Target, a RidA family protein from Alphaproteobacteria: MADIKRINSIKNRLSSAVIHNDTAYLSGQVPWDAQNESIEDQTLDVLTKIDQTLADAGTSKDKLLSATIWLTHMEDFDAFNTVWDRWIPEGCEPSRATVGAPLAQLKNHEFRIEIAVIAAI
Starting design, a minibinder of 83 residues: GRFSREEQVRRAREAFREFIRRFGGDPELAARARELLALASEDPRKALRKLQRIRILEIPDDSPAARAAVDELFDQVRKILYN

Here is the predicted structure of the unmutated complex.
């Protein structure tokens, strides 16, 4: 039976990452430390959290397979890409979807972006 | 293995100080690192975000030594603050 590893679990809700068959499936990350900041700073916060979770899973962004990006405001697409394009190592771009969607709205929190990735290990 | 907030701050500040000692020959980068060293006492995660901004948006593509040094510092501070 293939082992399933779970990283940074919240009991009965989610894991930050699930590892199975040398593949890491990451939960969506939101910019908790950059709420109400610009789309660029929110993206930087999310990418920092993704860097950390990939490292916890024993992998890195050069092994990304897939990324889904949700933007609250699609007019942020170009500014988001400016940050994304410099974060992705040359030749390591994953498959990607970027879609508009309302994100979780919490009191005093404005999230403009959420990103979920899958990576090989 | 989890660090207290006080221990996170102490270790993050030490990483910034060592970076400044090693890369003081690049005065602009060293000055930026001194600003982040000061910020890390009050808001270490904000200091990490600003370091990420330098890492991703501000290091020129033709500066591999600076990029490697900043990448190493970022990885070190990130590990401290998320442990």
């Amino acid at each position: 039976m293939a082992d399933i590893k779970r990283i940074n679990s919240i009991k009965n809700r989610l894991s930050s990452a699930v590892i199975h068959n040398d593949t890491a499936y990451l939960s969506g990350q939101v910019p908790w430390d950059a709420q109400n900041e610009s789309i660029e700073d929110q993206t930087l916060d999310v990418l920092t959290k993704i860097d950390q979770t990939l490292a916890d899973a024993g992998t890195s962004k050069d092994k990304l397979l897939s990324a889904t990006i949700w933007l609250t405001h699609m007019e942020d697409f170009d500014a988001f890409n400016t940050v994304w394009d410099r974060w992705i190592p040359e030749g390591c771009e994953p498959s990607r979807a970027t879609v508009g969607a309302p994100l979780a709205q919490l009191k005093n929190h404005e999230f403009r972006i959420e990103i979920a990735v899958i990576a090989a290990i | 293995g989890r660090f207290s907030r006080e221990e996170q701050v102490r270790r993050a500040r030490e990483a910034f100080r060592e970076f400044i000692r090693r890369f003081g020959g690049d005065p602009e980068l060293a000055a930026r690192a001194r600003e982040l060293l000061a910020l890390a006492s009050e808001d270490p995660r904000k200091a990490l975000r600003k370091l990420q901004r330098i890492r991703i948006l501000e290091i020129p593509d033709d500066s591999p030594a600076a990029r490697a040094a900043v990448d190493e510092l970022f990885d070190q501070v990130r590990k401290i603050l998320y442990n």

Every structure and every binding outcome described here was computed; none was measured.

## Trial 1: Q to R at position 76

The first incumbent, meaning the best design so far, was the starting design itself. The change was Q to R at binder position 76, in helix 4, where Q76 had no lasting contact with the target. The variant was predicted to bind about as well as the incumbent, which was kept. R76 found no lasting target contact either, so the added positive charge probably had nothing on the target to act on.

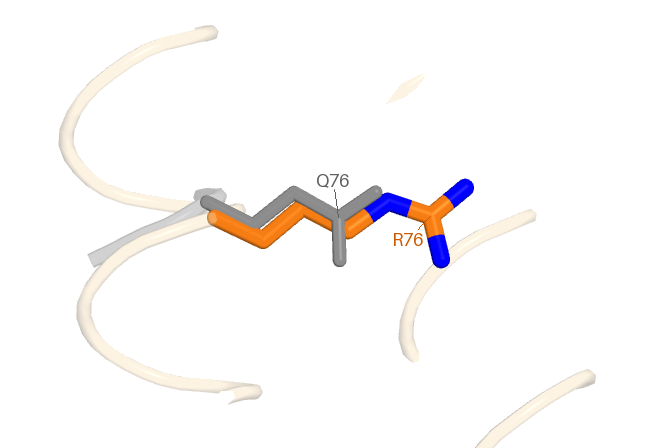
Q to R at binder position 76, with the old side chain in gray and the new one in orange; no target residue lies close enough to be drawn in blue. The close-ups each come from a single predicted structure, whose polar contacts are dashed; the description keeps to bonds found in a majority of the models.

## Trial 2: I to Q at position 56

Binder residue I56, in helix 3, packed against target residues L44, R86 and W87, and its backbone hydrogen-bonded to R86. The change was I to Q. The variant was predicted to bind far more weakly, and the incumbent stayed. The model did not settle on a binding pose, so no new contacts can be described. A polar amide was probably a poor substitute for a hydrophobic side chain beside L44 and W87.

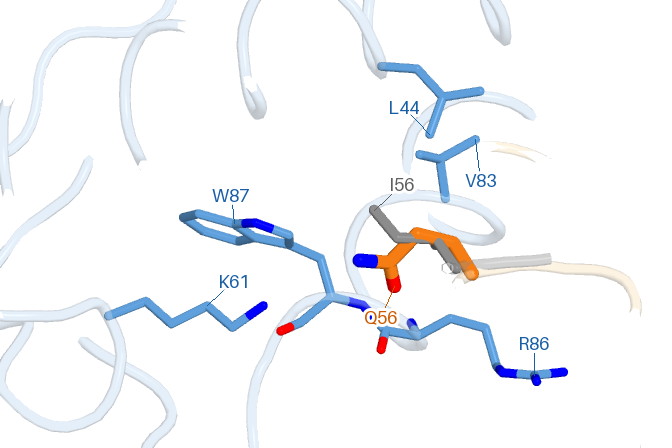
I to Q at binder position 56, with target residues L44, K61, V83, R86 and W87.

## Trial 3: R to K at position 55

Binder residue R55, in helix 3, formed a salt bridge with target D51 but also sat near target K61, a like charge. The change was R to K. By the model, the variant was more likely to bind, and it became the incumbent. K55 lost the salt bridge and remained near K61, while binder R49 now packed against target L44 and binder Y82 against target T48. The contacts at position 55 do not themselves explain the gain.

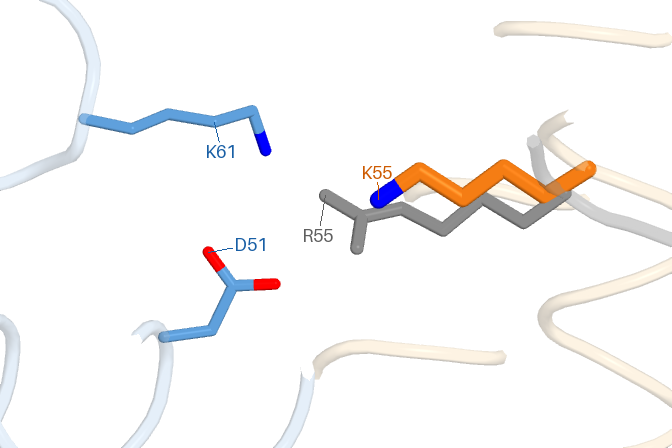
R to K at binder position 55, with target residues D51 and K61.

## Trial 4: F to M at position 74

Binder residue F74, in helix 4, packed against target T48. The change was F to M, which keeps a hydrophobic side chain but removes the aromatic ring. The variant was a far poorer predicted binder, and the incumbent was retained. No dependable pose emerged, so the new contacts are unknown. The loss of the flat, rigid ring is a likely reason.

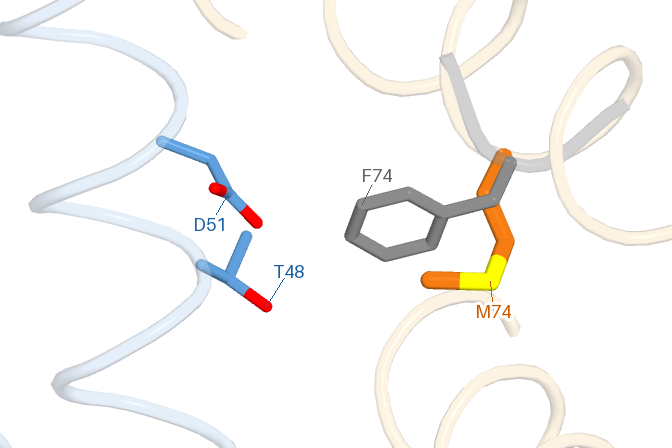
F to M at binder position 74, the variant laid onto the earlier design's pose, with target residues T48 and D51.

## Trial 5: F to H at position 74

The same residue, F74, still packing against target T48, was changed from F to H. This variant was predicted to bind more weakly than the incumbent, which again stayed in place, though the loss was smaller than with M. H74 kept the packing against T48 and added a hydrogen bond to it. Elsewhere, binder R49 lost its packing on target L44, and Y82 its packing on T48. Histidine retains an aromatic ring, but a smaller and more polar one, which probably made it only a partial replacement.

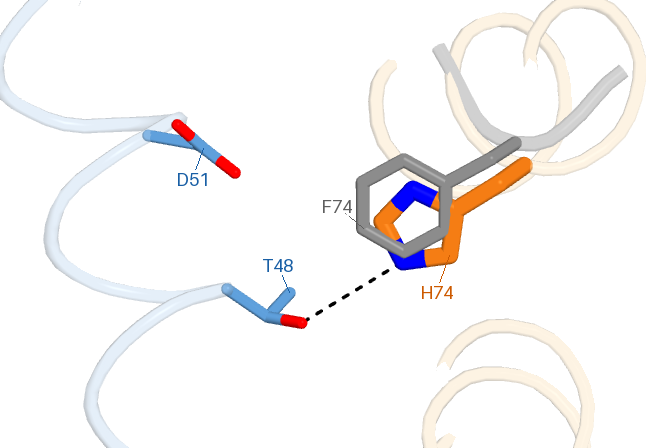
F to H at binder position 74, with target residues T48 and D51.

## Trial 6: Y to F at position 82

Binder residue Y82, in helix 4, packed against target T48, K49 and Q52 and hydrogen-bonded to K49. The change was Y to F, which removes only the hydroxyl group. The result was a poorer predicted binder, so the incumbent did not change. F82 still packed against T48 and Q52 but lost both contacts with K49, and binder R49 no longer packed against target L44. The missing hydroxyl, and with it the hydrogen bond, probably accounts for much of the loss.

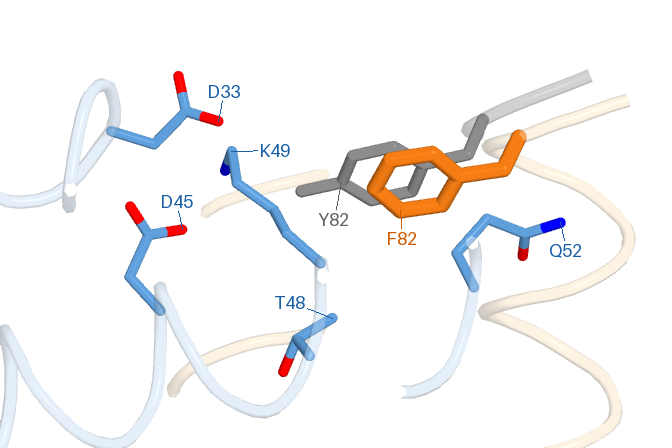
Y to F at binder position 82, with target residues D33, D45, T48, K49 and Q52.

## Trial 7: R to Y at position 45

Binder residue R45, in helix 3, formed a salt bridge with target D33, although target K49, a like charge, was also close. The change was R to Y. The model rated the variant far less likely to bind, and the incumbent was kept. Its pose was too uncertain to read contacts from. Tyrosine carries no positive charge to pair with D33, which probably mattered more than relief from K49.

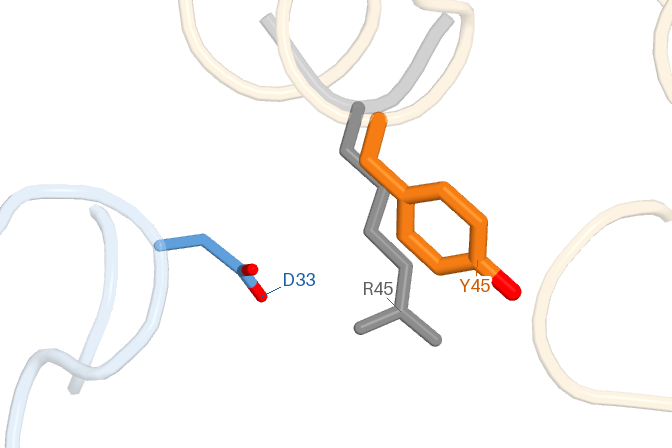
R to Y at binder position 45, with target residue D33.

## Trial 8: changes at positions 48, 55, 59 and 67

Four changes were made together: L to Q at position 48, K to D at 55, I to Y at 59 and R to D at 67. In the binder, L48 (helix 3) only grazed target T48, K55 (helix 3) sat near target K61, I59 (loop) hydrogen-bonded to target R86 through its backbone, and R67 (helix 4) sat near R86, a like charge. The combination was predicted to bind far more weakly and was not carried forward. No reliable pose was found. By charge alone, aspartates near K61 and R86 might have been expected to help, so the earlier contacts do not explain the loss, nor can it be assigned to any one change.

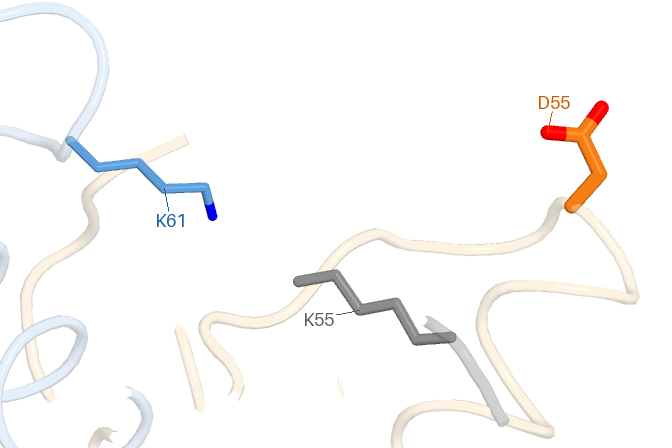
K to D at binder position 55, the variant laid onto the earlier design's pose, with target residue K61.

## Trial 9: I to V at position 56

In the incumbent, binder I56 packed against target L44, V83, R86 and W87, with its backbone hydrogen-bonded to R86. The change was I to V, a slightly shorter hydrophobic side chain. Even so, the variant was predicted to bind far more weakly, and the incumbent stood. V56 kept the backbone hydrogen bond and the packing on L44 and R86, but lost V83 and W87. Binder R49 also lost its packing on L44, and Y82 its packing on K49. The shorter side chain probably filled the space less well.

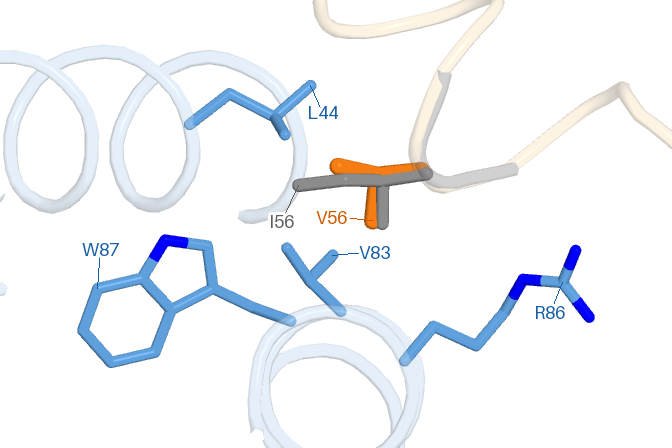
I to V at binder position 56, with target residues L44, V83, R86 and W87.

## Trial 10: R to Y at position 49

Binder residue R49, in helix 3, hydrogen-bonded through its side chain to the backbone of target D33, formed a salt bridge with E37, and packed against A34, D41 and L44. The change was R to Y. The variant was predicted to bind more tightly and became the incumbent. Y49 packed against A34, D41, L44 and D45, while binder K46 formed a salt bridge with E37. R45 also packed against D33 and L48 against T48, whereas I56 lost V83, and R78 and Y82 lost T48. The broad aromatic side chain probably made up in packing for the lost charge.

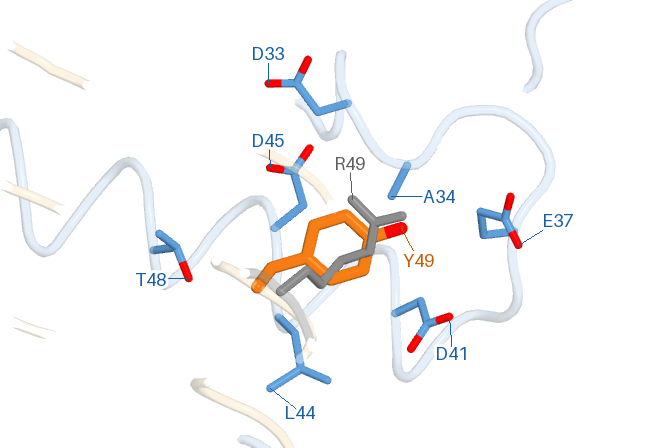
R to Y at binder position 49, with target residues D33, A34, E37, D41, L44, D45 and T48.

## Trial 11: changes at positions 45, 53, 78 and 82

The four changes were R to E at position 45, R to E at 53, R to H at 78 and Y to W at 82. In helix 3 of the binder, R45 paired with target D33 and R53 with target D41, R53 also packing against L44. In helix 4, R78 packed against D51 and Q52 and hydrogen-bonded to Q52, which Y82 also packed against. The set made a far poorer predicted binder, leaving the incumbent unchanged. The pose was unresolved. Two glutamates facing target aspartates would be expected to repel them, but the separate effects remain unknown.

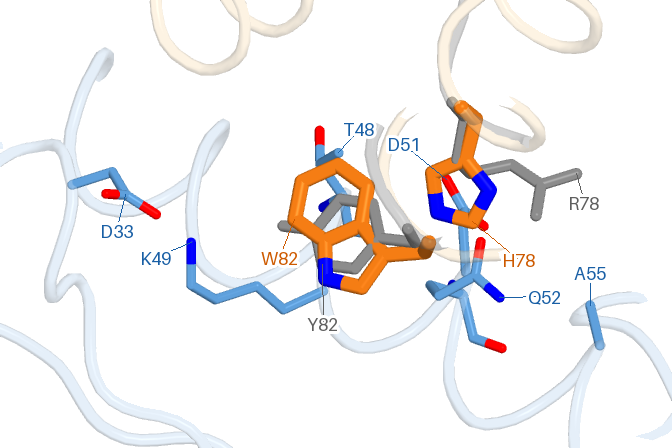
R to H at binder position 78 and Y to W at 82, the variant laid onto the earlier design's pose, with target residues D33, T48, K49, D51, Q52 and A55.

## Trial 12: changes at positions 52, 53, 67 and 82

This trial combined Q to R at position 52, R to N at 53, R to Q at 67 and Y to K at 82. Binder Q52, in helix 3, packed against target L44 and hydrogen-bonded to T48 and D51. R53 paired with D41 and packed against L44, R67 sat near R86, and Y82 packed against target Q52. The combination was predicted to bind far more weakly, and the incumbent was retained. Again the model gave no trustworthy pose. Losing the positive charge opposite D41 may have contributed, but the changes cannot be separated.

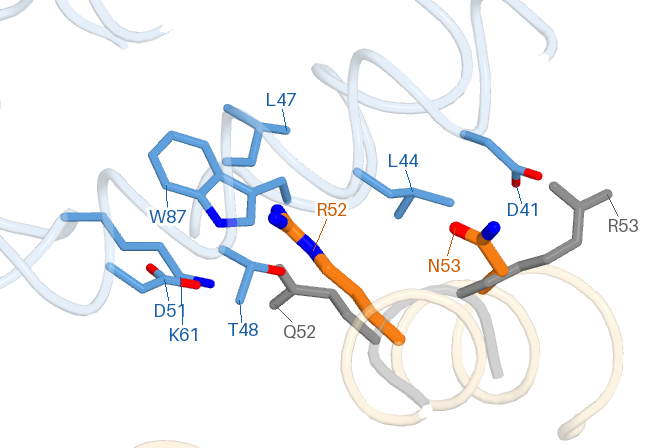
Q to R at binder position 52 and R to N at 53, the variant laid onto the earlier design's pose, with target residues D41, L44, L47, T48, D51, K61 and W87.

## Trial 13: changes at positions 52, 58, 76 and 81

The changes were Q to L at position 52, E to D at 58, Q to R at 76 and L to V at 81. Binder Q52 had the contacts described in the previous trial; E58 (helix 3), Q76 and L81 (both helix 4) had no lasting target contact. The variant was more likely to bind, by the model, and became the incumbent. L52 packed against L44, L47, T48 and W87, while the other three new residues still made no lasting contact. Binder R53 lost its salt bridge with D41, I56 its packing on L44, and L57 its packing on V83; D43 came near D33, a like charge. A hydrophobic side chain plausibly suited L44, L47 and W87, but L52 was not tested alone.

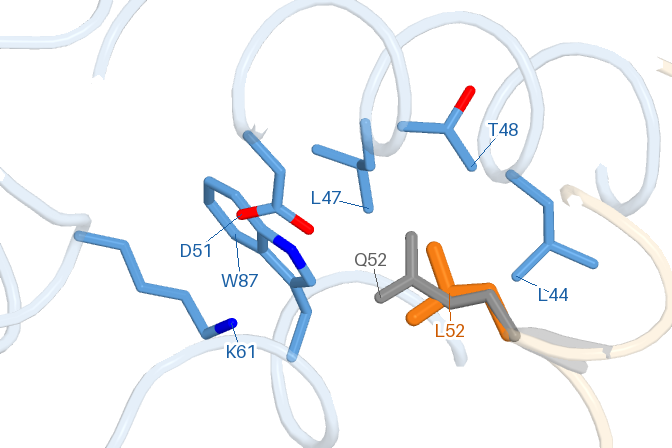
Q to L at binder position 52, with target residues L44, L47, T48, D51, K61 and W87.

## Trial 14: V to A at position 77

Binder residue V77, in helix 4, had no lasting contact with the target. The change was V to A. The variant was predicted to bind far more weakly, so the incumbent remained. A77 made no target contact either, and the only listed loss was binder L52's packing on target L47. So small a difference hardly explains so large an effect; the smaller side chain may have weakened packing within the binder itself.

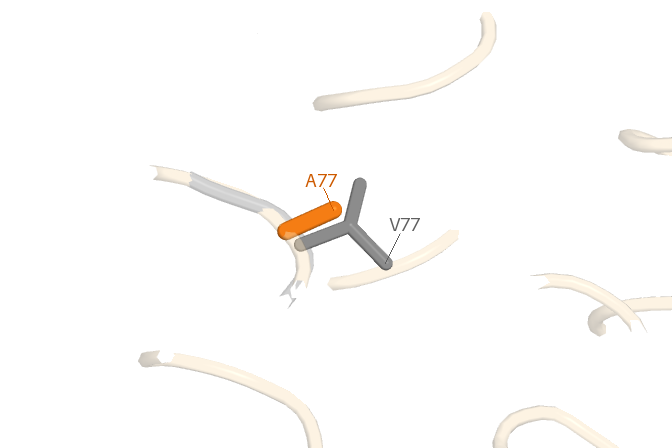
V to A at binder position 77; no target residue lies close enough to be drawn.

## Trial 15: changes at positions 52, 57, 74 and 78

Here L became M at positions 52 and 57, F became Q at 74, and R became Q at 78. In the binder, L52 packed against target L44, L47, T48 and W87, L57 (helix 3) against R86, and F74 against T48, while R78 packed against D51 and Q52 and hydrogen-bonded to Q52. Together the changes gave a far poorer predicted binder, and the incumbent was kept. No pose could be trusted. Loss of the ring at position 74 may have contributed, as the earlier changes there suggest, but the effects were not isolated.

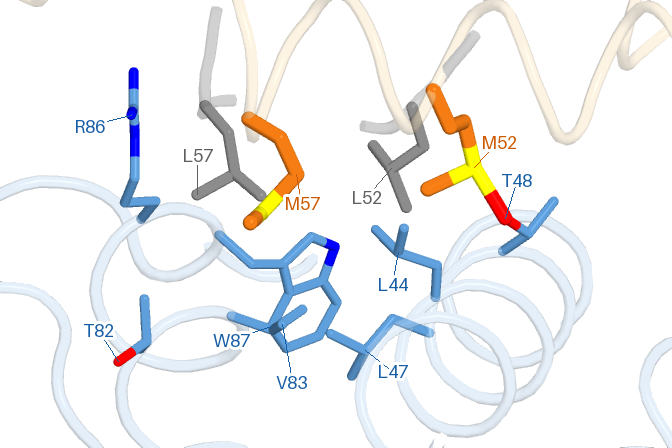
L to M at binder positions 52 and 57, with target residues L44, L47, T48, T82, V83, R86 and W87.

## Trial 16: I to T at position 56

Binder I56 now packed against target R86 and W87 and kept its backbone hydrogen bond to R86. The change was I to T. The variant was far less likely to bind, by the model, and did not replace the incumbent. Its pose was left undefined. Threonine is smaller and more polar than isoleucine, and so probably packed less well near W87.

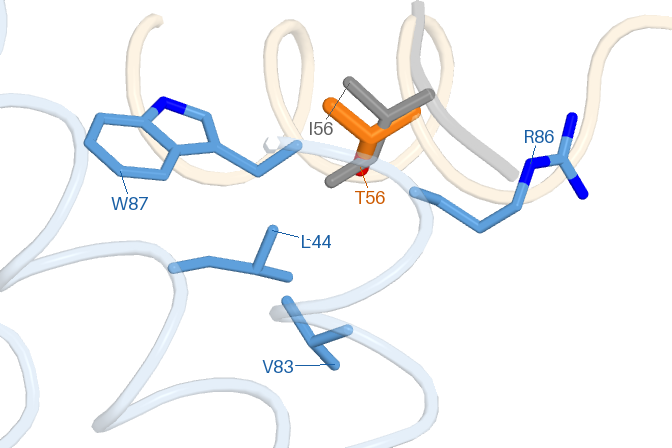
I to T at binder position 56, the variant laid onto the earlier design's pose, with target residues L44, V83, R86 and W87.

## Trial 17: changes at positions 45, 49, 52 and 56

The last set was R to E at position 45, Y to M at 49, L to H at 52 and I to K at 56, all in helix 3. In the binder, R45 paired with target D33, Y49 packed against A34, D41, L44 and D45, L52 against L44, L47, T48 and W87, and I56 against R86 and W87. The variant was predicted to bind far more weakly, and the incumbent stood. No pose was well defined. Charge repulsion between E45 and D33 is one plausible contributor among four inseparable changes.

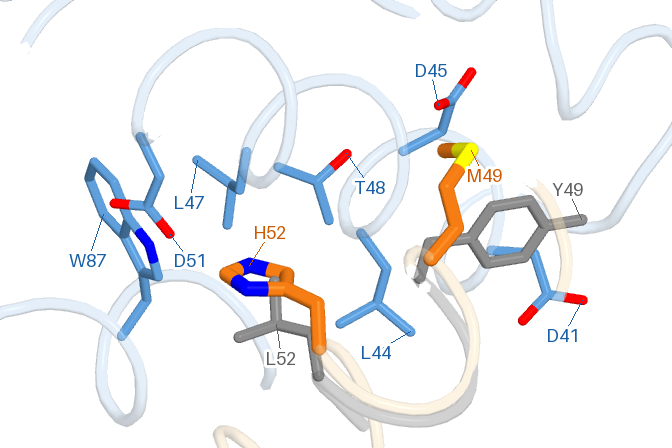
Y to M at binder position 49 and L to H at 52, the variant laid onto the earlier design's pose, with target residues D41, L44, D45, L47, T48, D51 and W87.

## The overall best design

The best design was the one from trial 13, which also carried the changes from trials 3 and 10. It was predicted to bind far more tightly than the starting design.

Final design: GRFSREEQVRRAREAFREFIRRFGGDPELAARARELLALASEDPRKALYKLLRIKILDIPDDSPAARAAVDELFDRVRKIVYN

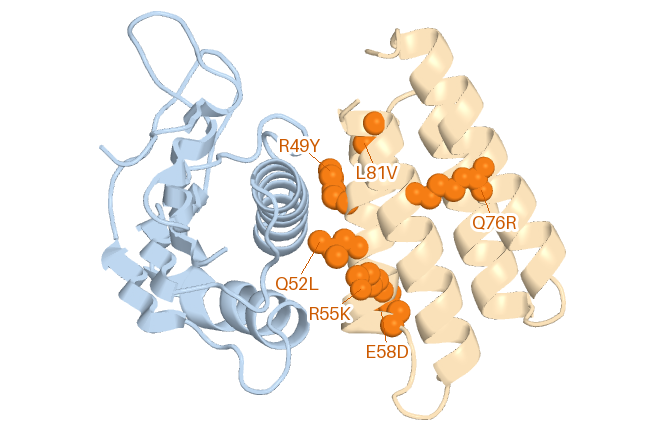
The whole final complex, with the target in pale blue, the binder in pale orange, and the side chains that differ from the starting design as orange spheres.

## What this target wants from a binder

The predictions favor a binder whose helix 3 combines hydrophobic packing with positive charge. Position 56 was the most exacting: isoleucine was favored near W87 and R86, and glutamine, valine and threonine each brought a large predicted loss. Position 52 appears to favor leucine beside L44, L47 and W87, though that change arrived with three others. At position 49, tyrosine was favored over arginine.

Charge matters around the target's acidic residues. The predictions favor arginine at position 45, opposite D33; tyrosine there was much poorer, and glutamate appeared only in sets that failed. Arginine at 53 may also help near D41 and L44, but it was changed only in combination. At 55, lysine was favored over arginine for reasons the contacts leave open.

On helix 4, position 74 favors phenylalanine against T48, with histidine a weaker substitute and methionine much worse. Position 82 favors tyrosine, whose hydroxyl appears useful near K49. Position 77 favors valine over alanine despite touching nothing on the target, whereas 76 tolerated arginine in place of glutamine. The changes to avoid, by these predictions, are polar or shortened side chains at 56, loss of the aromatic ring at 74, and loss of the positive charge at 45.